# Fitting a minibinder to alanine–tRNA ligase

The surface this binder covers combines strands, helices and loops of its target, an alanine–tRNA ligase from Eubacteriales (possibly a single domain). Every structure and effect here is a model's prediction, untested by experiment.

Target sequence: MDLDGLAFYTATLTDVAPDALRSMGDELKNKGDNVVAVVAGVNGEKANIVAVCGKEAIARGVKAGDVVREIAKLAGGGGGGRPDSAMAGCKNVDKLPDAMAQAAALVRDMIQ

Starting binder: SRKIRFDAENEEAARRIVRRLKESGDGSEAARSLAMAYEFGLTLYDIAAARGRDVTVTLDLRQ

Backbone model:
Amino acid sequence: MDLDGLAFYTATLTDVAPDALRSMGDELKNKGDNVVAVVAGVNGEKANIVAVCGKEAIARGVKAGDVVREIAKLAGGGGGGRPDSAMAGCKNVDKLPDAMAQAAALVRDMIQ
Amino acid sequence: SRKIRFDAENEEAARRIVRRLKESGDGSEAARSLAMAYEFGLTLYDIAAARGRDVTVTLDLRQ
């Protein structure tokens, strides 16, 4: 998906451990400088969200820590990290689909 | 809202779609965007499947 010249991606996986989710984020960051990717991993009643941002996305004001923090707020959680890579936890898995659906709007509001 | 699902049932069909989009040389913005979305979903599926998990990847193409 194109967001003002940034390539935006979201995905949700099941039965993916947090360390595997982080590894996926690292691979996604290598897709390009204009990439913003948000990947959720659901494990039973727990979920984690990883976000990664390429250099161009960061330069335009999109930071991975802000992205995961805002999404996690919508699903009863929190977290953070670096501008290029961050992770958050979610306690309310039932809210996760709606939170992920808001990710594009949240990112768009960050773009300079 | 449009979603694409990647699992063991349809992953081969998704790979064919990517191959055809790239081989056609269609150059259209829509074809490139679709190929990139499918490649993203397949990359995640391949990583998860390599860990021996029976996984489903759901990609959301719209806000």
């Amino acid at each position: 998906m194109d967001l003002d010249g940034l390539a935006f991606y979201t995905a949700t996986l099941t039965d993916v451990a947090p360390d595997a989710l982080r590894s996926m984020g690292d691979e996604l960051k290598n897709k390009g400088d204009n990439v913003v990717a948000v990947v959720a991993g659901v494990n039973g009643e727990k979920a984690n969200i990883v976000a990664v941002c390429g250099k161009e996305a960061i330069a335009r004001g999109v930071k991975a820590g802000d992205v995961v923090r805002e999404i996690a707020k919508l699903a009863g959680g929190g977290g953070g990290g670096r501008p290029d890579s961050a992770m958050a936890g979610c306690k309310n898995v039932d809210k996760l689909p709606d939170a992920m659906a808001q990710a594009a709007a949240l990112v768009r509001d960050m773009i300079q | 809202s449009r979603k694409i699902r990647f699992d063991a049932e349809n992953e081969e069909a998704a790979r064919r779609i990517v191959r055809r989009l790239k081989e056609s040389g269609d150059g259209s913005e829509a074809a490139r965007s679709l190929a990139m979305a499918y490649e993203f979903g397949l990359t995640l599926y391949d990583i998860a499947a390599a860990r021996g998990r029976d996984v489903t990847v759901t990609l959301d193409l719209r806000q």

The 63-residue starting binder has no reliable docked position. Each mutant changes the baseline, the best binder so far, and is compared with it.

## 1. Positions 40, 44 and 51

Does the binder attach better after F40→L, L44→Q and R51→Y, all in its second helix?

Result: No, it is predicted to attach less well. Neither version docks convincingly, so contacts cannot explain the decline.

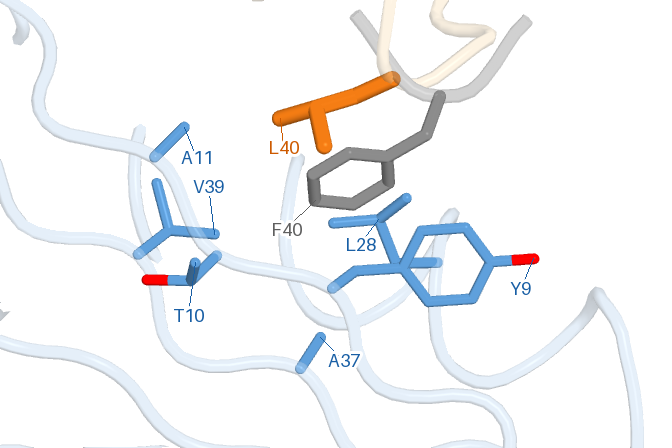
F40→L with target Y9, L28 and A37, showing the old side chain gray, the new one orange and target residues blue. Each close-up shows one of several predicted models, with close polar atoms joined by dashes; the discussion ignores those that don't recur across predictions.

## 2. Position 61

With L61→V, in the binder's second strand, is binding tightened or loosened?

Result: Greatly tightened, the model suggests. A credible complex appears, with V61 resting against target Y9. Valine is shorter than leucine and suits strands, which may help it settle beside the ring. This mutant becomes the baseline.

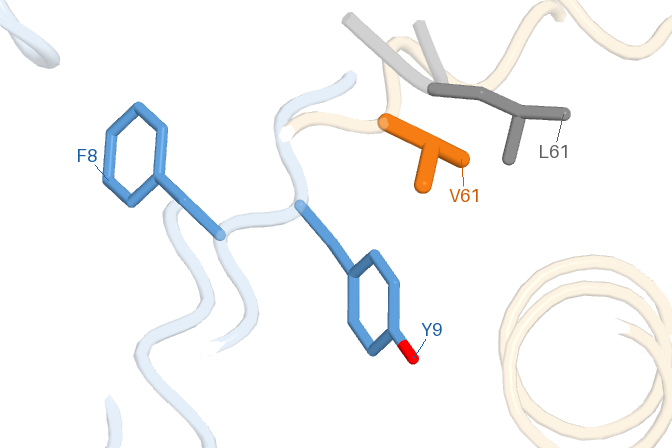
L61→V with target F8 and Y9, the old binder laid onto the new pose.

## 3. Position 47

How would binding shift with I47→M in the second helix?

Result: It is expected to weaken sharply. Isoleucine touches target S23, M24 and E27, whereas methionine keeps only M24. Binder T43 also leaves target L28. The flexible replacement may seat the helix less securely.

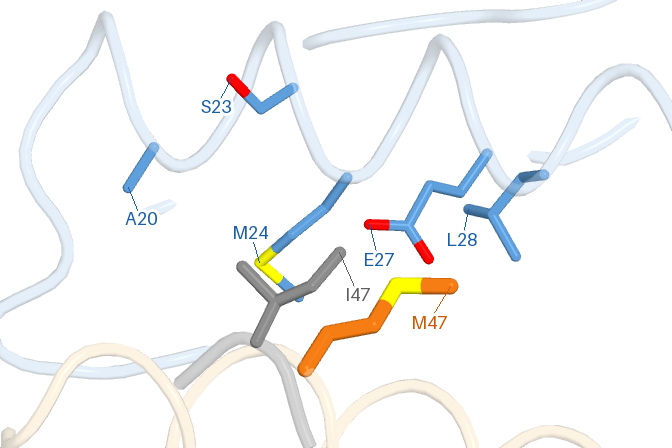
I47→M with target S23, M24 and E27.

## 4. Position 59

What does L59→V, in the second strand, mean for binding?

Result: Much reduced predicted binding. Leucine lies against target Y9, while the shorter valine merely grazes target T10 and A11, apparently lacking the reach. Binder F40 trades target K31 and V35 for T10 and A11, and binder A37 loses target Y9.

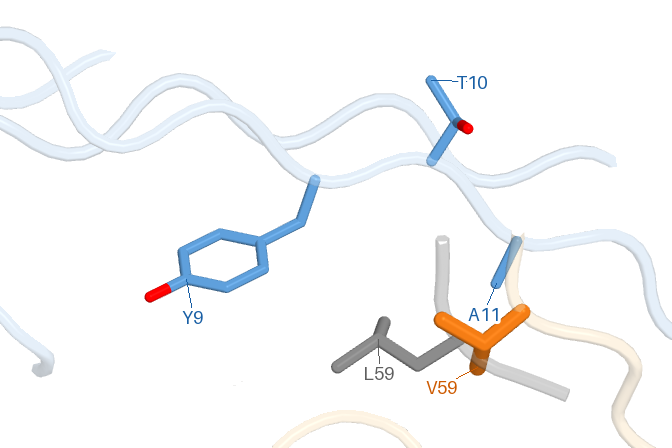
L59→V with target Y9, T10 and A11.

## 5. Positions 40, 51 and 53

Is complex formation favoured or disfavoured by F40→Y and R51→M in the second helix, plus R53→K in the following loop?

Result: Favoured, in the prediction. Y40 keeps phenylalanine's contacts with target Y9, L28, K31, V35 and A37, and adds hydrogen bonds to the backbone of target L28 and G32. K53 forms a salt bridge with target D15, where arginine had no steady partner. M51 only brushes the target, whereas R51 leaned on its A20. Binder A37 also gains a backbone hydrogen bond to target Y9.

No single change can take the credit here, and all three enter the baseline.

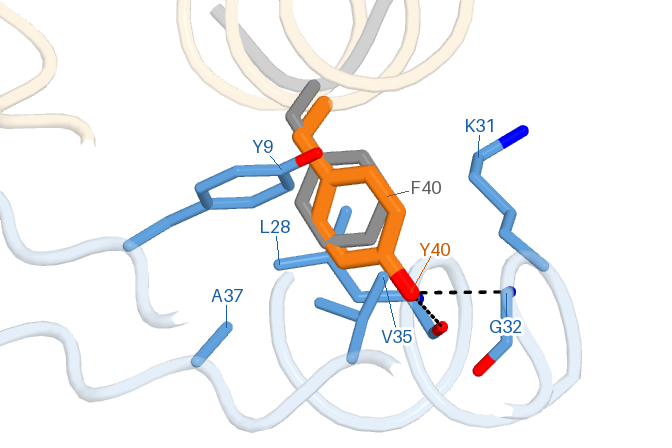
F40→Y with target Y9, L28, K31 and G32.

## 6. Positions 33, 36 and 47

Do S33→N, M36→A and I47→M, all in the second helix, bring a gain of affinity?

Result: No, predicted affinity falls steeply, and no dependable pose remains. S33 hardly reached target Y9, but M36 covered target Y9, K31 and G32, too wide a span for alanine. I47→M has already proved costly alone, so blame is uncertain.

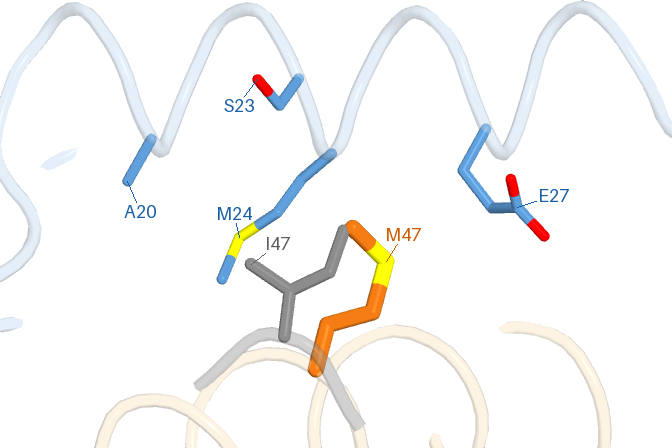
I47→M with target A20, S23, M24 and E27.

## 7. Position 59

Does the present baseline attach better after L59→V?

Result: No, it is predicted to attach far less well. Leucine's contact with target Y9 gives way to an uncertain pose. Valine suits position 61 but not 59, so side-chain fit probably matters more than a general preference for strands.

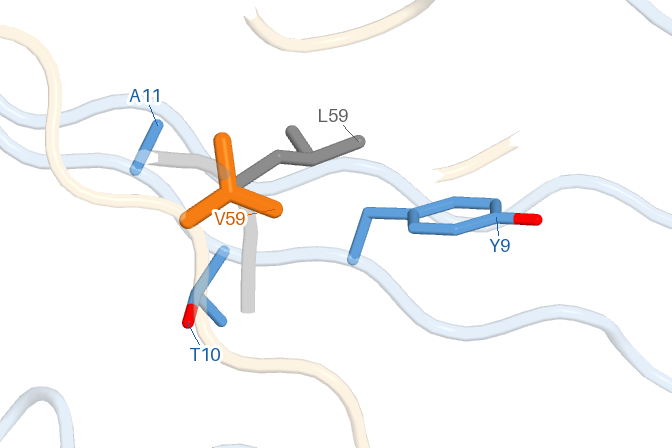
L59→V with target Y9, T10 and A11.

## 8. Positions 36, 40 and 58

With M36→A and Y40→F in the helix and T58→E in the strand, is binding tightened or loosened?

Result: Greatly loosened, by the look of the model. The binder shifts. A36 barely reaches target Y9, and F40, lacking a hydroxyl, loses the bonds to target L28 and G32. Binder E58 and T56 gain backbone hydrogen bonds to target T12 and T14, but this extra strand pairing evidently does not compensate.

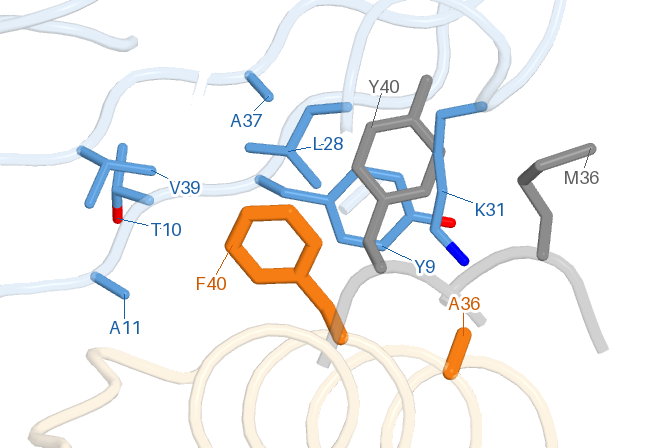
Y40→F and M36→A with target Y9, L28 and K31.

## 9. Position 37

How would binding shift with A37→R in the binder's second helix?

Result: It is expected to weaken drastically. The alanine nestles against target Y9 and hydrogen-bonds to it through the backbone. With arginine the binder has no reliable placement, perhaps because a long, charged side chain prevents that close approach.

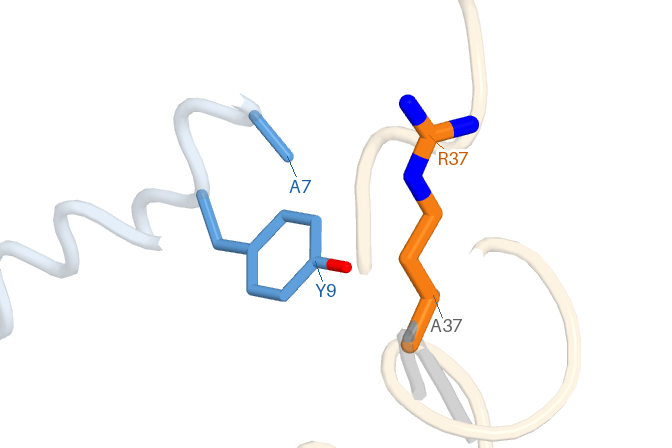
A37→R with target A7 and Y9, the mutant laid onto the baseline's pose.

## 10. Position 53

What does the loop change K53→L mean for binding?

Result: Much reduced predicted binding. Uncharged leucine cannot keep lysine's salt bridge and only skims target D15 and A20. The pose moves, and binder M36 loses target Y9, K31 and G32. The charge pair seems to hold the wider interface in place.

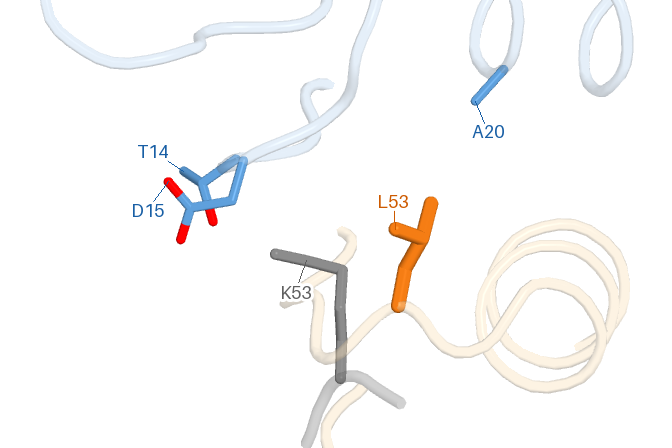
K53→L with target T14, D15 and A20.

## 11. Positions 36, 40 and 47

Is complex formation favoured or disfavoured by the helix changes M36→D, Y40→I and I47→W?

Result: Strongly disfavoured in the model, which finds no convincing complex. Aspartate puts charge where methionine met target Y9, isoleucine lacks tyrosine's ring and hydroxyl, and tryptophan may crowd target M24 and E27. Any of these could be responsible.

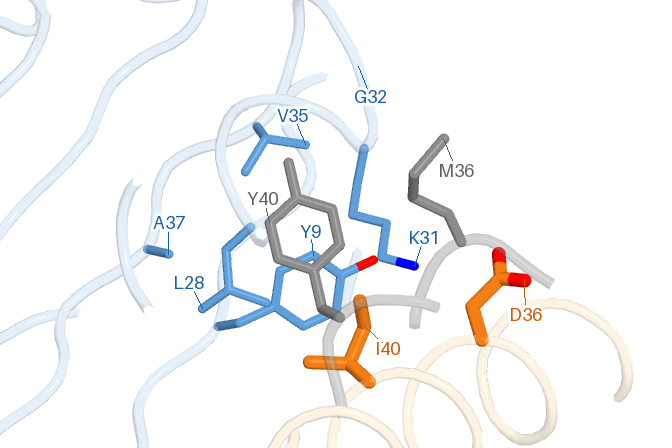
Y40→I and M36→D with target Y9, L28, K31 and G32.

## 12. Positions 40, 43 and 63

Do Y40→D and T43→R in the helix, with Q63→L at the tail, bring a gain of affinity?

Result: No, computed affinity drops sharply and docking becomes uncertain. Y40 filled a largely nonpolar site, T43 touched target E27, L28 and K31, and Q63 met target A7. Burying aspartate is plausibly costly, though the changes cannot be separated.

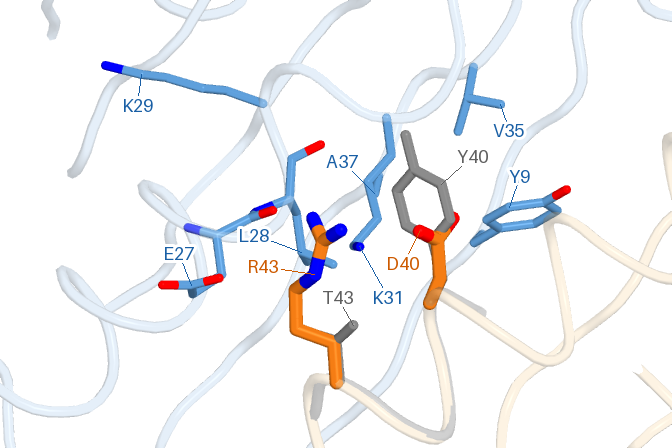
Y40→D and T43→R with target Y9, E27, L28 and K31, the mutant laid onto the baseline's pose.

## 13. Position 47

Does the present baseline attach better after I47→M alone?

Result: No, predicted attachment is far poorer. Methionine keeps target M24 and E27 and even adds S23, so local contacts do not explain it. Further along the helix, binder M36 loses target Y9 and G32, and binder A37 loses its hydrogen bond to Y9. Isoleucine's shape may position the whole helix.

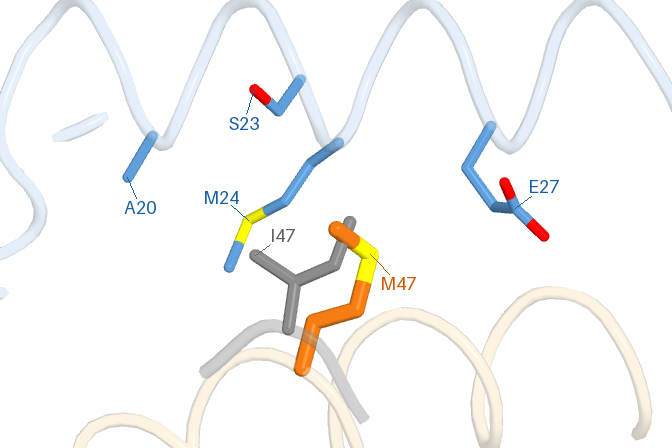
I47→M with target S23, M24 and E27.

## 14. Position 40

With Y40→F alone, is binding tightened or loosened?

Result: Greatly loosened, the model indicates, with no trustworthy pose left. Only the hydroxyl is removed, suggesting that its bonds to the backbone of target L28 and G32 anchor this baseline, even though an earlier one docked with phenylalanine.

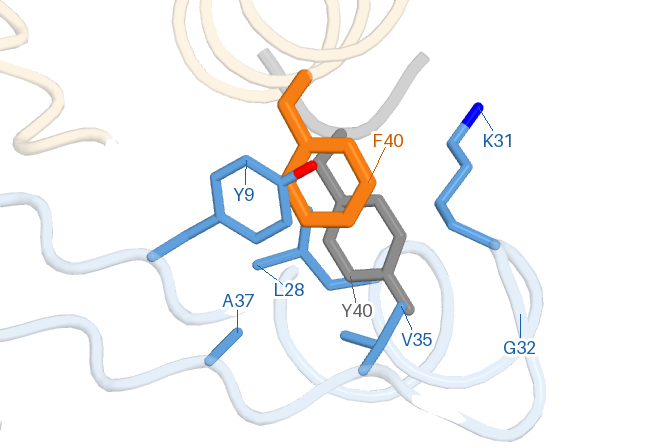
Y40→F with target Y9, L28, K31 and G32.

## 15. Positions 59, 60 and 63

How would binding shift with L59→D and D60→A in the strand and Q63→N at the tail?

Result: It is expected to weaken severely, and the pose becomes unreliable. Aspartate replaces a nonpolar partner of target Y9, and asparagine shortens the side chain beside target A7. D60 bonds to target T10 through its backbone, which alanine retains. That makes L59→D the likelier culprit, though it is not isolated.

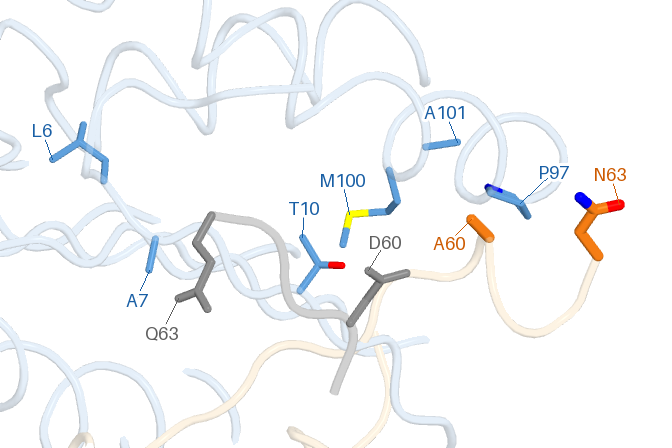
Q63→N and D60→A with target L6, A7 and T10, the mutant laid onto the baseline's pose.

## 16. Positions 47, 53 and 59

What do I47→V in the helix, K53→F in the loop and L59→F in the strand mean for binding?

Result: Much reduced predicted binding, without a credible pose. V47 offers less surface to target M24 and E27, F53 cannot form a salt bridge with target D15, and F59 may be too bulky beside target Y9. Their separate effects are unknown.

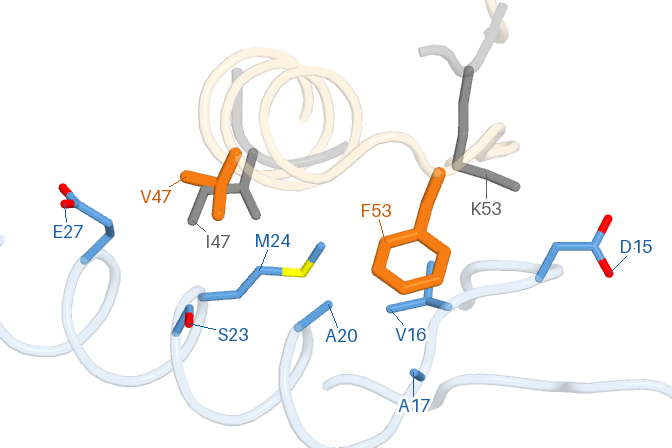
I47→V and K53→F with target D15, M24 and E27.

## What this target wants

The best design is mutant 5, carrying L61→V, F40→Y, R51→M and R53→K. Its modelled interface is confident, and its predicted binding is far better than the start's.

Final binder: SRKIRFDAENEEAARRIVRRLKESGDGSEAARSLAMAYEYGLTLYDIAAAMGKDVTVTLDVRQ

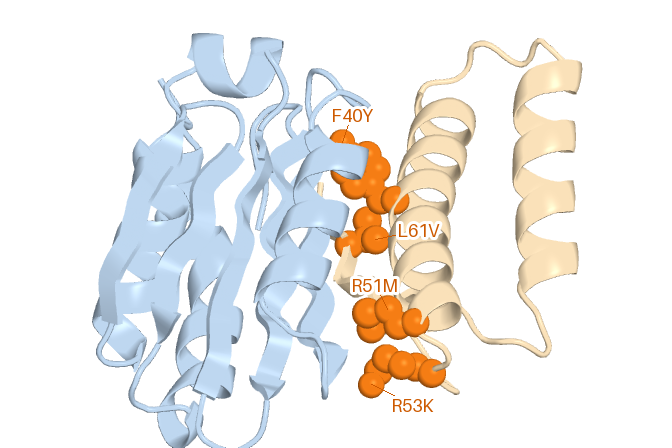
The final complex, with the target pale blue, the binder pale orange and side chains that differ from the start as orange spheres.

The predictions favour surrounding target Y9 with well-fitted nonpolar side chains: methionine at binder position 36, small alanine at 37, leucine at 59 and valine at 61. Position 40 calls for tyrosine, whose ring packs while its hydroxyl bonds to the target backbone. Position 47 prefers isoleucine against target M24 and E27, and 53 a positive lysine facing target D15.

Binder T43 and L44 add packing on target L28, while the backbones of binder D60 and R62 pair with target T10 and F8, although none of these four is changed alone.

The models argue against methionine at 47, valine at 59, arginine at 37, and losing either the hydroxyl at 40 or the charge at 53. Less certainly, they discourage aspartate at the nonpolar sites.